# Editing an antibody Fv against enamine deaminase RidA

Target, RidA: MGIGDVAAQTEQVLKNIEATLAAAGARLEHVVKWTVYVVHGHSARAGFEVFMRYGGKRGKPPALTVVFVAALADPNFLVEIEAIAVVPEP

Starting Fv: VH: QVQLQQSGPELVRPGVSVKISCKGSGHTSNFPFSHWVRQSHVKSLEWIGVIALKTGEINYNQRFKGKATMTVDKSSSTAYLELARLTSEDSAIYYCSRSEDELFELMEYWGQGTTLTVSS VL: DIMLTQSPLSLPVSLGDQASISCRSSQGLLFPLGFNALEWYLQKPGQSPKLLIYKASERYSGVPDRFSGSGSGTDFILKISRVEAEDLGVYYCFQGLLSPYTFGGGTKLEIK

Modelled complex:
């Protein structure tokens, strides 16, 4: 049953990524590549709106790939996001 | 050729509810998204929201929450817009539109419109 | 809410004229994938709106090449190189960047 909330899941995934980056001394602004997976038939736009709010100010946007998939490994998830960041030196 | 068929015009009194339908046929019956838009003399075009036809997921324009309820009957490829507690300000032409595009959710195909008149 | 301001409100033309319609957004419309989330629609008298331009500059399938869209940031323009009778009606810009998605107030293209 596809009653998930792409916006809510996107927000949670971005918070998780932000926490992981923080543990490595980085922030979302250090991300240089995003890959976004959305289960087919769900709105990618809801996720983009959350993504826009999380993105903050930036000069150059990171590279972004969006893929529509039949399903994710965890059937409760409608969105999965991967990030590659360049971690700054202290 | 209209591939999105909307229900006929409605003339109603204030305070009641109305439910407008939008049935897809041909290849529009398989489109993933349906929008609702209204057009009045005062505010021109207003986007009401979009519903995912296969999942029932909804993104409402916040101004229409509590006024508008979007639903879908997946088996008949029919989207519905219910409008509650009608006032004269709700008099407008209501359009459905469908999107084949999964990413941009473009309003590519439009129904013929349903005129709603709320009179005293 | 993102506001879209169109000008002019009414644009009288003679057939064959070039026409330009402006849409100004209260904020930038750049989508994360590098496209401007700005669309143009034409509503002919007595008809439903029809999509003309998306991504600010891309013509939708079947739209004649006399229509062109341009602009970035907050300022967008729709141009018609040679107006034909079938082009008469009201033109609306639309932003699909942030909910609630919004339309401009419209520009009526009409014969002098």
């Amino acid at each position: 049953m596809g009653i998930g909330d792409v916006a809510a899941q996107t927000e949670q995934v971005l918070k998780n990524i932000e926490a992981t980056l923080a543990a490595a001394g980085a922030r979302l602004e250090h991300v240089v590549k995003w890959t976004v997976y959305v289960v087919h038939g769900h709105s990618a736009r809801a996720g983009f709106e959350v993504f826009m709010r999380y993105g903050g100010k930036r000069g150059k946007p990171p590279a972004l790939t969006v893929v529509f998939v039949a399903a994710l490994a965890d059937p409760n998830f409608l969105v999965e996001i991967e990030a590659i960041a360049v971690v700054p030196e202290p | 050729q209209v591939q999105l068929q909307q229900s006929g015009p409605e003339l109603v009194r204030p305070g009641v509810s109305v439910k407008i339908s939008c049935k897809g046929s041909g290849h529009t019956s398989n489109f993933p998204f349906s929008h609702w838009v209204r057009q009045s003399h005062v505010k021109s075009l207003e986007w009401i929201g979009v519903i995912a036809l296969k999942t029932g997921e909804i993104n409402y324009n916040q101004r229409f929450k509590g006024k508008a309820t979007m639903t879908v009957d997946k088996s008949s490829s029919t989207a519905y817009l219910e409008l509650a507690r009608l006032t004269s300000e709700d008099s407008a032409i209501y359009y459905c539109s469908r999107s084949e595009d999964e990413l941009f959710e473009l309003m590519e195909y439009w129904g013929q419109g349903t005129t709603l008149t709320v009179s005293s | 809410d993102i506001m879209l301001t169109q000008s002019p409100l009414s644009l009288p033309v003679s057939l064959g004229d070039q026409a330009s319609i402006s849409c100004r957004s209260s904020q930038g419309l750049l989508f994360p994938l590098g496209f401007n989330a700005l669309e143009w629609y034409l509503q002919k008298p007595g008809q439903s709106p029809k999509l003309l331009i998306y991504k600010a500059s891309e013509r939708y399938s079947g739209v004649p090449d006399r229509f062109s869209g341009s602009g970035s940031g907050t300022d967008f323009i729709l141009k018609i190189s040679r107006v034909e009778a079938e082009d008469l009606g009201v033109y609306y810009c639309f932003q699909g960047l942030l909910s609630p998605y919004t339309f401009g107030g419209g520009t009526k293209l009409e014969i002098k």

The site spans helical residues I3, V6, A44, R45, F48, E49, F51 and M52, strand residues L64, V66 and F68, and loop residues G2 and H40 to S43. Antibody residues are marked VH or VL and numbered sequentially along each chain, while unmarked residues belong to RidA.

All structures and outcomes here are model predictions, untested by experiment. Each design is compared with the parent sequence, meaning the best one so far.

## VH F104W

VH F104, in CDR-H3, hydrogen-bonds to R45 through its backbone. Compared with the parent sequence, tryptophan is predicted to preserve affinity. The bond persists and the larger ring adds no contact, which may explain the tie. The parent sequence stays.

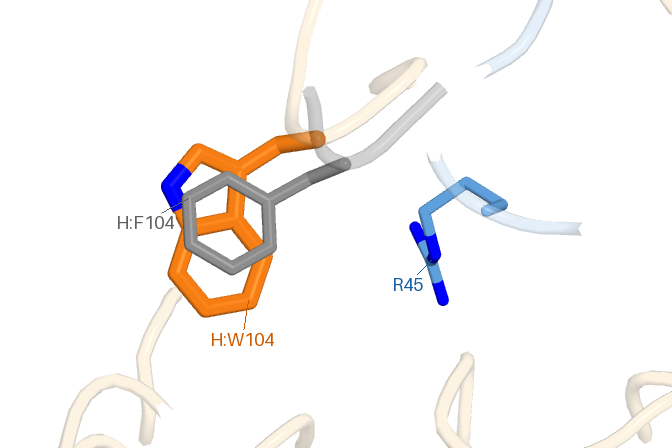
VH F104W with target R45, showing the old side chain in gray, the new in orange and the target in blue. Dashes in these pictures mark polar contacts in a single prediction; some don't hold up in repeat predictions, and the text doesn't count them.

## VH T55V and VH E102L

VH T55, in CDR-H2, rests on H42. VH E102, in CDR-H3, hydrogen-bonds to H40 and lies against H40 and F68. Against the parent sequence, the pair likely wins on binding.

Both new residues keep the packing, though the H40 bond goes. Nonpolar groups may suit these rings by avoiding the cost of stripping water from a hydroxyl or carboxylate. Neither edit can be credited alone, and both carry forward.

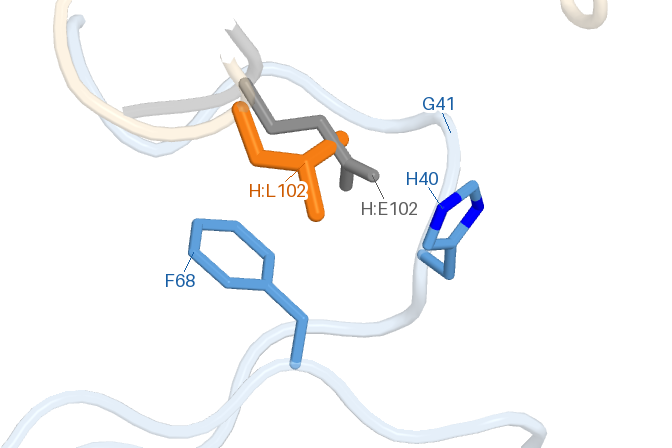
VH E102L with target H40, G41 and F68.

## VH L103F

VH L103, in CDR-H3, contacts F48. Our model suggests that phenylalanine does not affect recognition. The ring trades F48 for A44, R45, V66 and F68, apparently an even exchange, and is not kept.

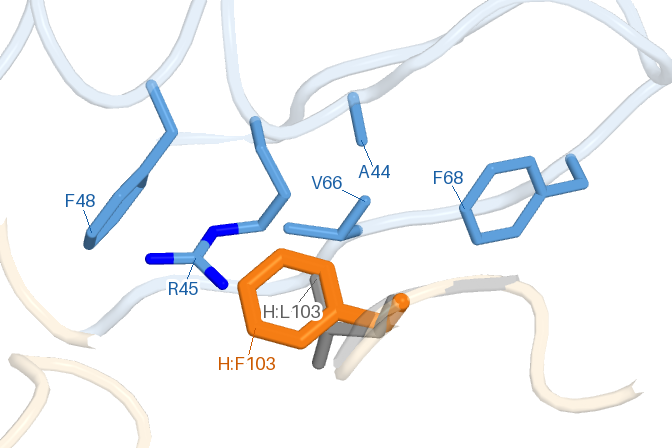
VH L103F with target A44, R45, F48, V66 and F68.

## VH F104P and VL G96H

VH F104 and VL G96, the latter in CDR-L3, both make backbone hydrogen bonds to R45. Together these edits are predicted to reduce affinity sharply, and are discarded.

The model cannot place the complex reliably. Proline may distort CDR-H3, or histidine may crowd R45, but the two effects cannot be separated.

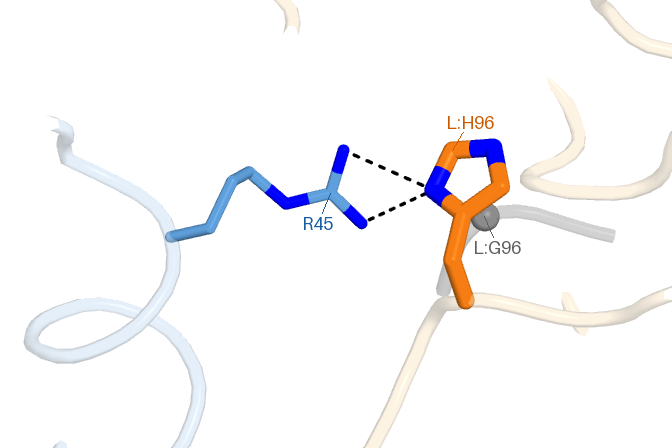
VL G96H with target R45.

## VL L97P

VL L97, in CDR-L3, touches M52 and bonds to R45 through its backbone. Proline likely loses on binding against the parent sequence.

It only grazes R45 and E49. In CDR-L1, VL F31 also loses R45 and VL L33 loses V66, suggesting that the constrained backbone shifts the neighboring loop too. Leucine stays.

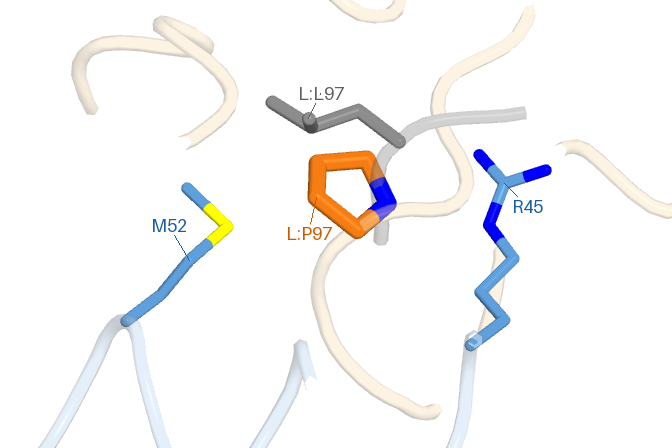
VL L97P with target R45 and M52.

## VH F33R and VH V55I

VH F33, in CDR-H1, covers H42 and S43, while VH V55 touches H42. Our model suggests that the pair hinders recognition, so it is dropped.

VH R33 keeps S43 and bonds to the G41 backbone but leaves H42, which VH I55 still touches. VH F31 gains H40 and G41, VH E57 bonds to the S43 backbone, and VL L97 loses its R45 bond. These gains may not repay the loss of an aromatic partner for H42, though either edit could be responsible.

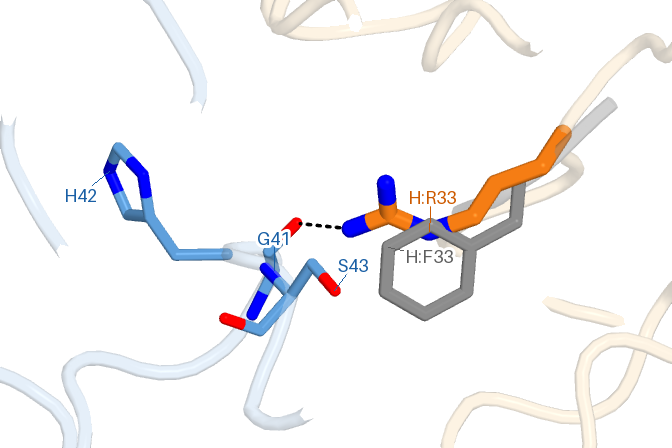
VH F33R with target G41, H42 and S43.

## VH E57T

VH E57, in CDR-H2, touches and hydrogen-bonds to H42. Threonine is predicted to leave affinity about level with the parent sequence. It contacts M1 and G2 instead, and VH N59 picks up I3, perhaps offsetting the lost bond. Glutamate stays.

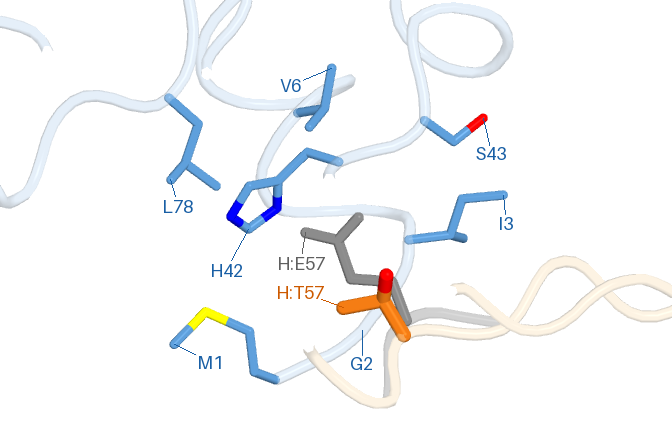
VH E57T with target M1, G2, I3, V6, H42, S43 and L78.

## VH F104L

VH F104 still meets the target only through its backbone bond to R45. Against the parent sequence, leucine likely wins on binding and carries forward.

That bond remains, VH E57 gains one to the S43 backbone, and VL L97 loses its own to R45. The contacts do not clearly explain the gain. Since tryptophan ties, a smaller, nonaromatic side chain may simply let the loop settle better.

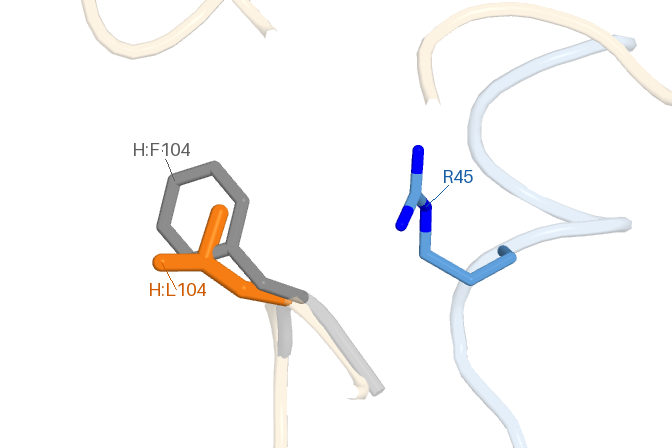
VH F104L with target R45.

## VH F33H and VL P32I

VH F33 lies on H42 and S43, and VL P32, in CDR-L1, on F48, F51 and M52. Our model suggests that these edits greatly hinder recognition, and neither is kept.

VH H33 hardly reaches its partners, while VL I32 exchanges M52 for L64. A smaller, more polar ring and the loss of proline's rigidity could each contribute.

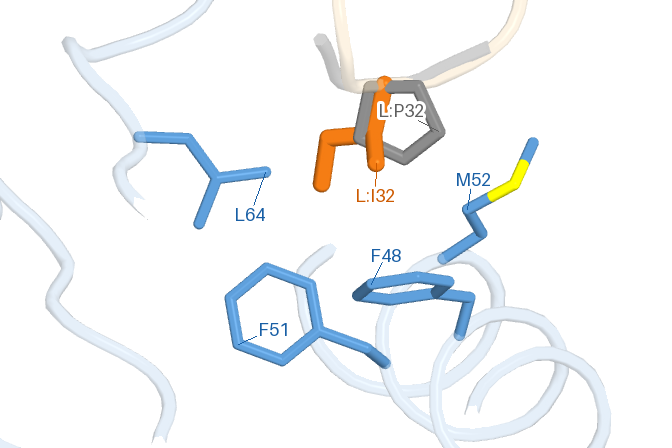
VL P32I with target F48, F51, M52 and L64.

## VH V55I and VL L98Y

VH V55 contacts H42, and VL L98, in CDR-L3, lies along E49. The pair is predicted to reduce affinity substantially, leaving the parent sequence in place.

VH I55 keeps H42, but VL Y98 moves from E49 to M52. VH E57 loses its S43 bond and VL P32 loses F51, so the added bulk may unseat both chains. VH V55I appears in two losing designs, but never alone.

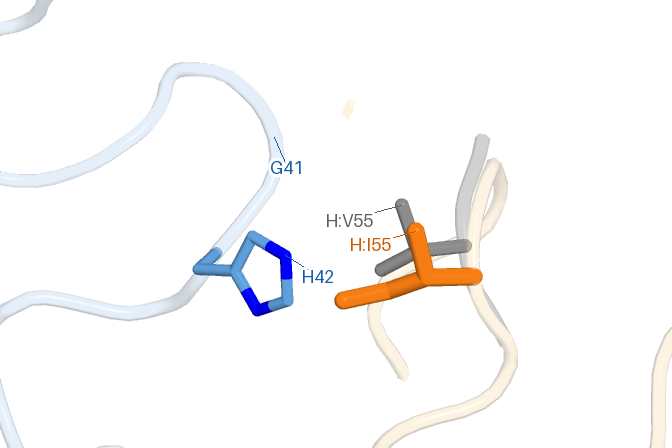
VH V55I with target G41 and H42.

## VL P32Y and VL L97Y

VL P32 touches F48, F51 and M52, the last shared with VL L97. Against the parent sequence, the two tyrosines likely lose on binding and are set aside.

All those contacts survive, and VL Y32 adds P61 and L64, so contacts do not explain the loss. Large rings may strain the loops.

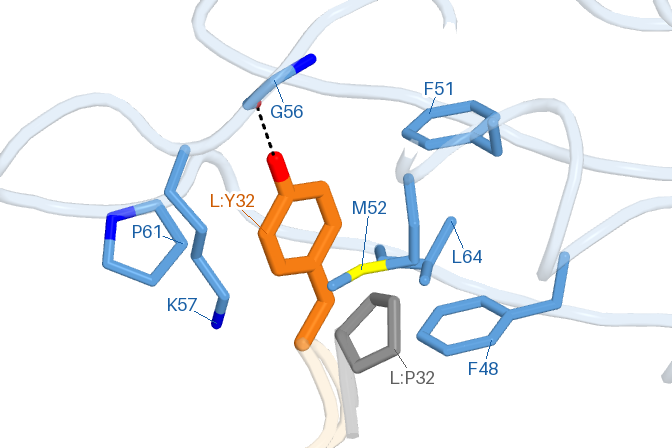
VL P32Y with target F48, F51, M52, G56, K57, P61 and L64.

## VH L102I and VL L33I

VH L102 sits against H40 and F68, and VL L33 against L64 and V66. Our model suggests that this pair hinders recognition.

VH I102 keeps both partners, while VL I33 loses V66. Branching nearer the backbone may fit the strand surface less well, although neither edit is isolated. Both leucines stay.

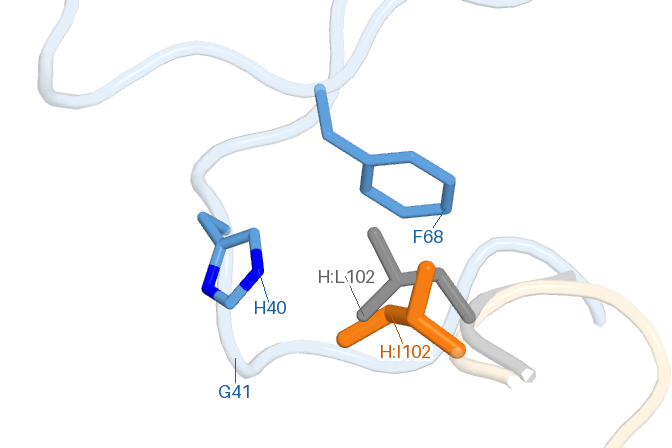
VH L102I with target H40, G41 and F68.

## VL S99T

VL S99, in CDR-L3, bonds to E49 through its backbone. Threonine is predicted to preserve affinity relative to the parent sequence. It keeps that bond and adds a side-chain bond and packing with E49, perhaps worth little in competition with water. Serine stays.

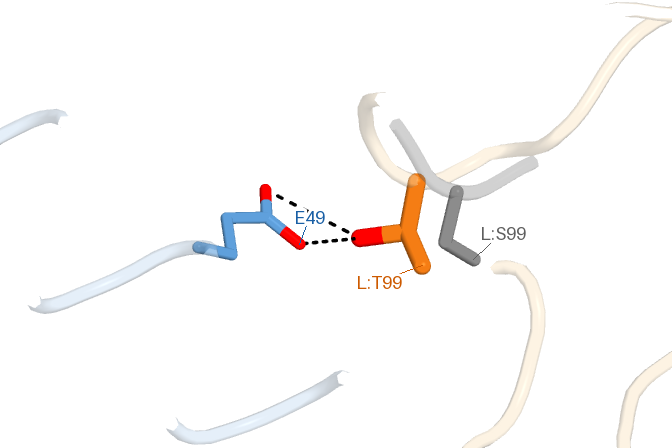
VL S99T with target E49.

## VH F33L

VH F33 rests on H42 and S43. Against the parent sequence, leucine likely loses on binding and is not adopted.

VH L33 holds no lasting contact, although VH V55 and VH L102 gain G41, and VH L102 forms a backbone-to-backbone bond with A44. This single edit suggests that the broad phenyl ring matters, consistent with the paired arginine and histidine designs.

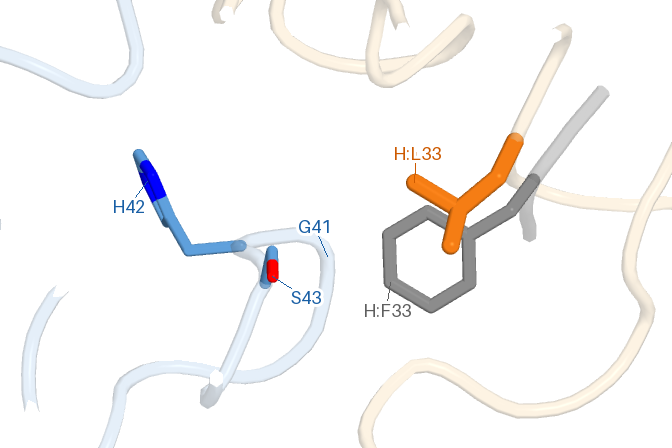
VH F33L with target G41, H42 and S43.

## VL G96T

VL G96 offers R45 a backbone hydrogen bond. Our model suggests that threonine enhances recognition, and it joins the parent sequence.

The bond is unchanged and no new contact accounts for the gain. Threonine may steady the loop by restricting a flexible backbone, without the bulk of the histidine tried earlier.

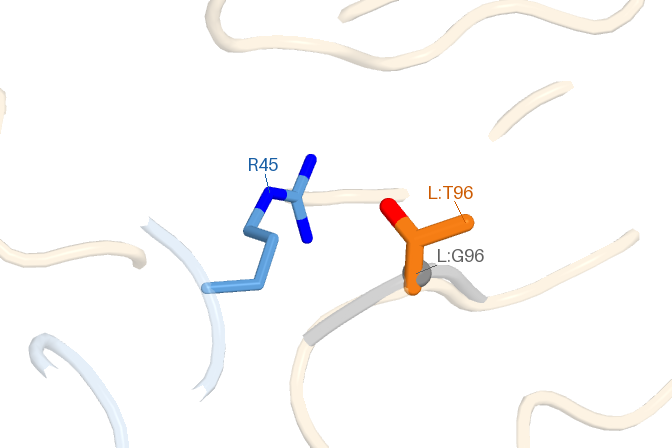
VL G96T with target R45.

## VL Y101W

VL Y101, in CDR-L3, only brushes R45 in the parent sequence. Tryptophan is predicted to leave affinity essentially unchanged. Its larger ring lies against R45, apparently to little benefit, and tyrosine stays.

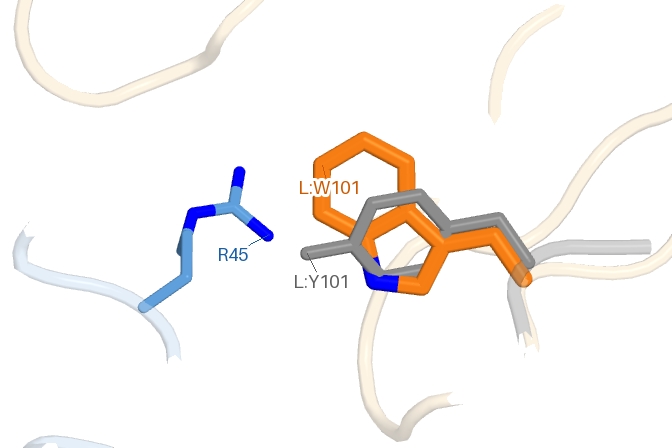
VL Y101W with target R45.

## The resulting Fv

The best design carries VH T55V, VH E102L, VH F104L and VL G96T. It is predicted to bind far better than the start, with moderate confidence in the modelled interface.

Final Fv: VH: QVQLQQSGPELVRPGVSVKISCKGSGHTSNFPFSHWVRQSHVKSLEWIGVIALKVGEINYNQRFKGKATMTVDKSSSTAYLELARLTSEDSAIYYCSRSEDLLLELMEYWGQGTTLTVSS VL: DIMLTQSPLSLPVSLGDQASISCRSSQGLLFPLGFNALEWYLQKPGQSPKLLIYKASERYSGVPDRFSGSGSGTDFILKISRVEAEDLGVYYCFQTLLSPYTFGGGTKLEIK

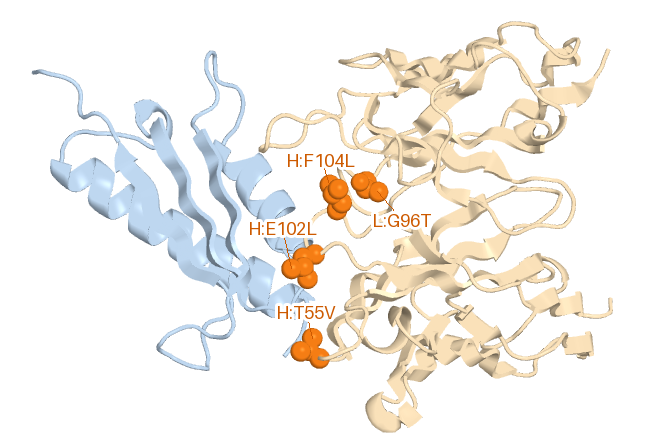
The final complex, with RidA pale blue, the Fv pale orange and side chains that differ from the start as orange spheres.

## What RidA wants from a binder

The predictions favor backbone hydrogen bonds to R45 from VH 103, VH 104 and VL 96, with leucine at VH 104 and threonine at VL 96. Around H40 to S43, they favor phenylalanine at VH 33 and the nonpolar pairing of VH V55 and VH L102, with VH E105 bonding to S43.

The hydrophobic surface of F48, F51, M52, L64, V66 and F68 is covered by VL F31, VL P32, VL L33, VL L97 and VH L103. VL L98 and the VL S99 backbone hold E49. VH 57, VH 103, VL 99 and VL 101 each tolerate the one alternative tried.

The predictions argue against replacing VH F33 or putting proline at VL 97. Less certainly, because the edits come in pairs, they disfavor proline at VH 104, isoleucine at VH 55, VH 102, VL 32 or VL 33, and larger rings at VL 32 and VL 96 to 98. Extra contacts alone do not reliably improve predicted binding.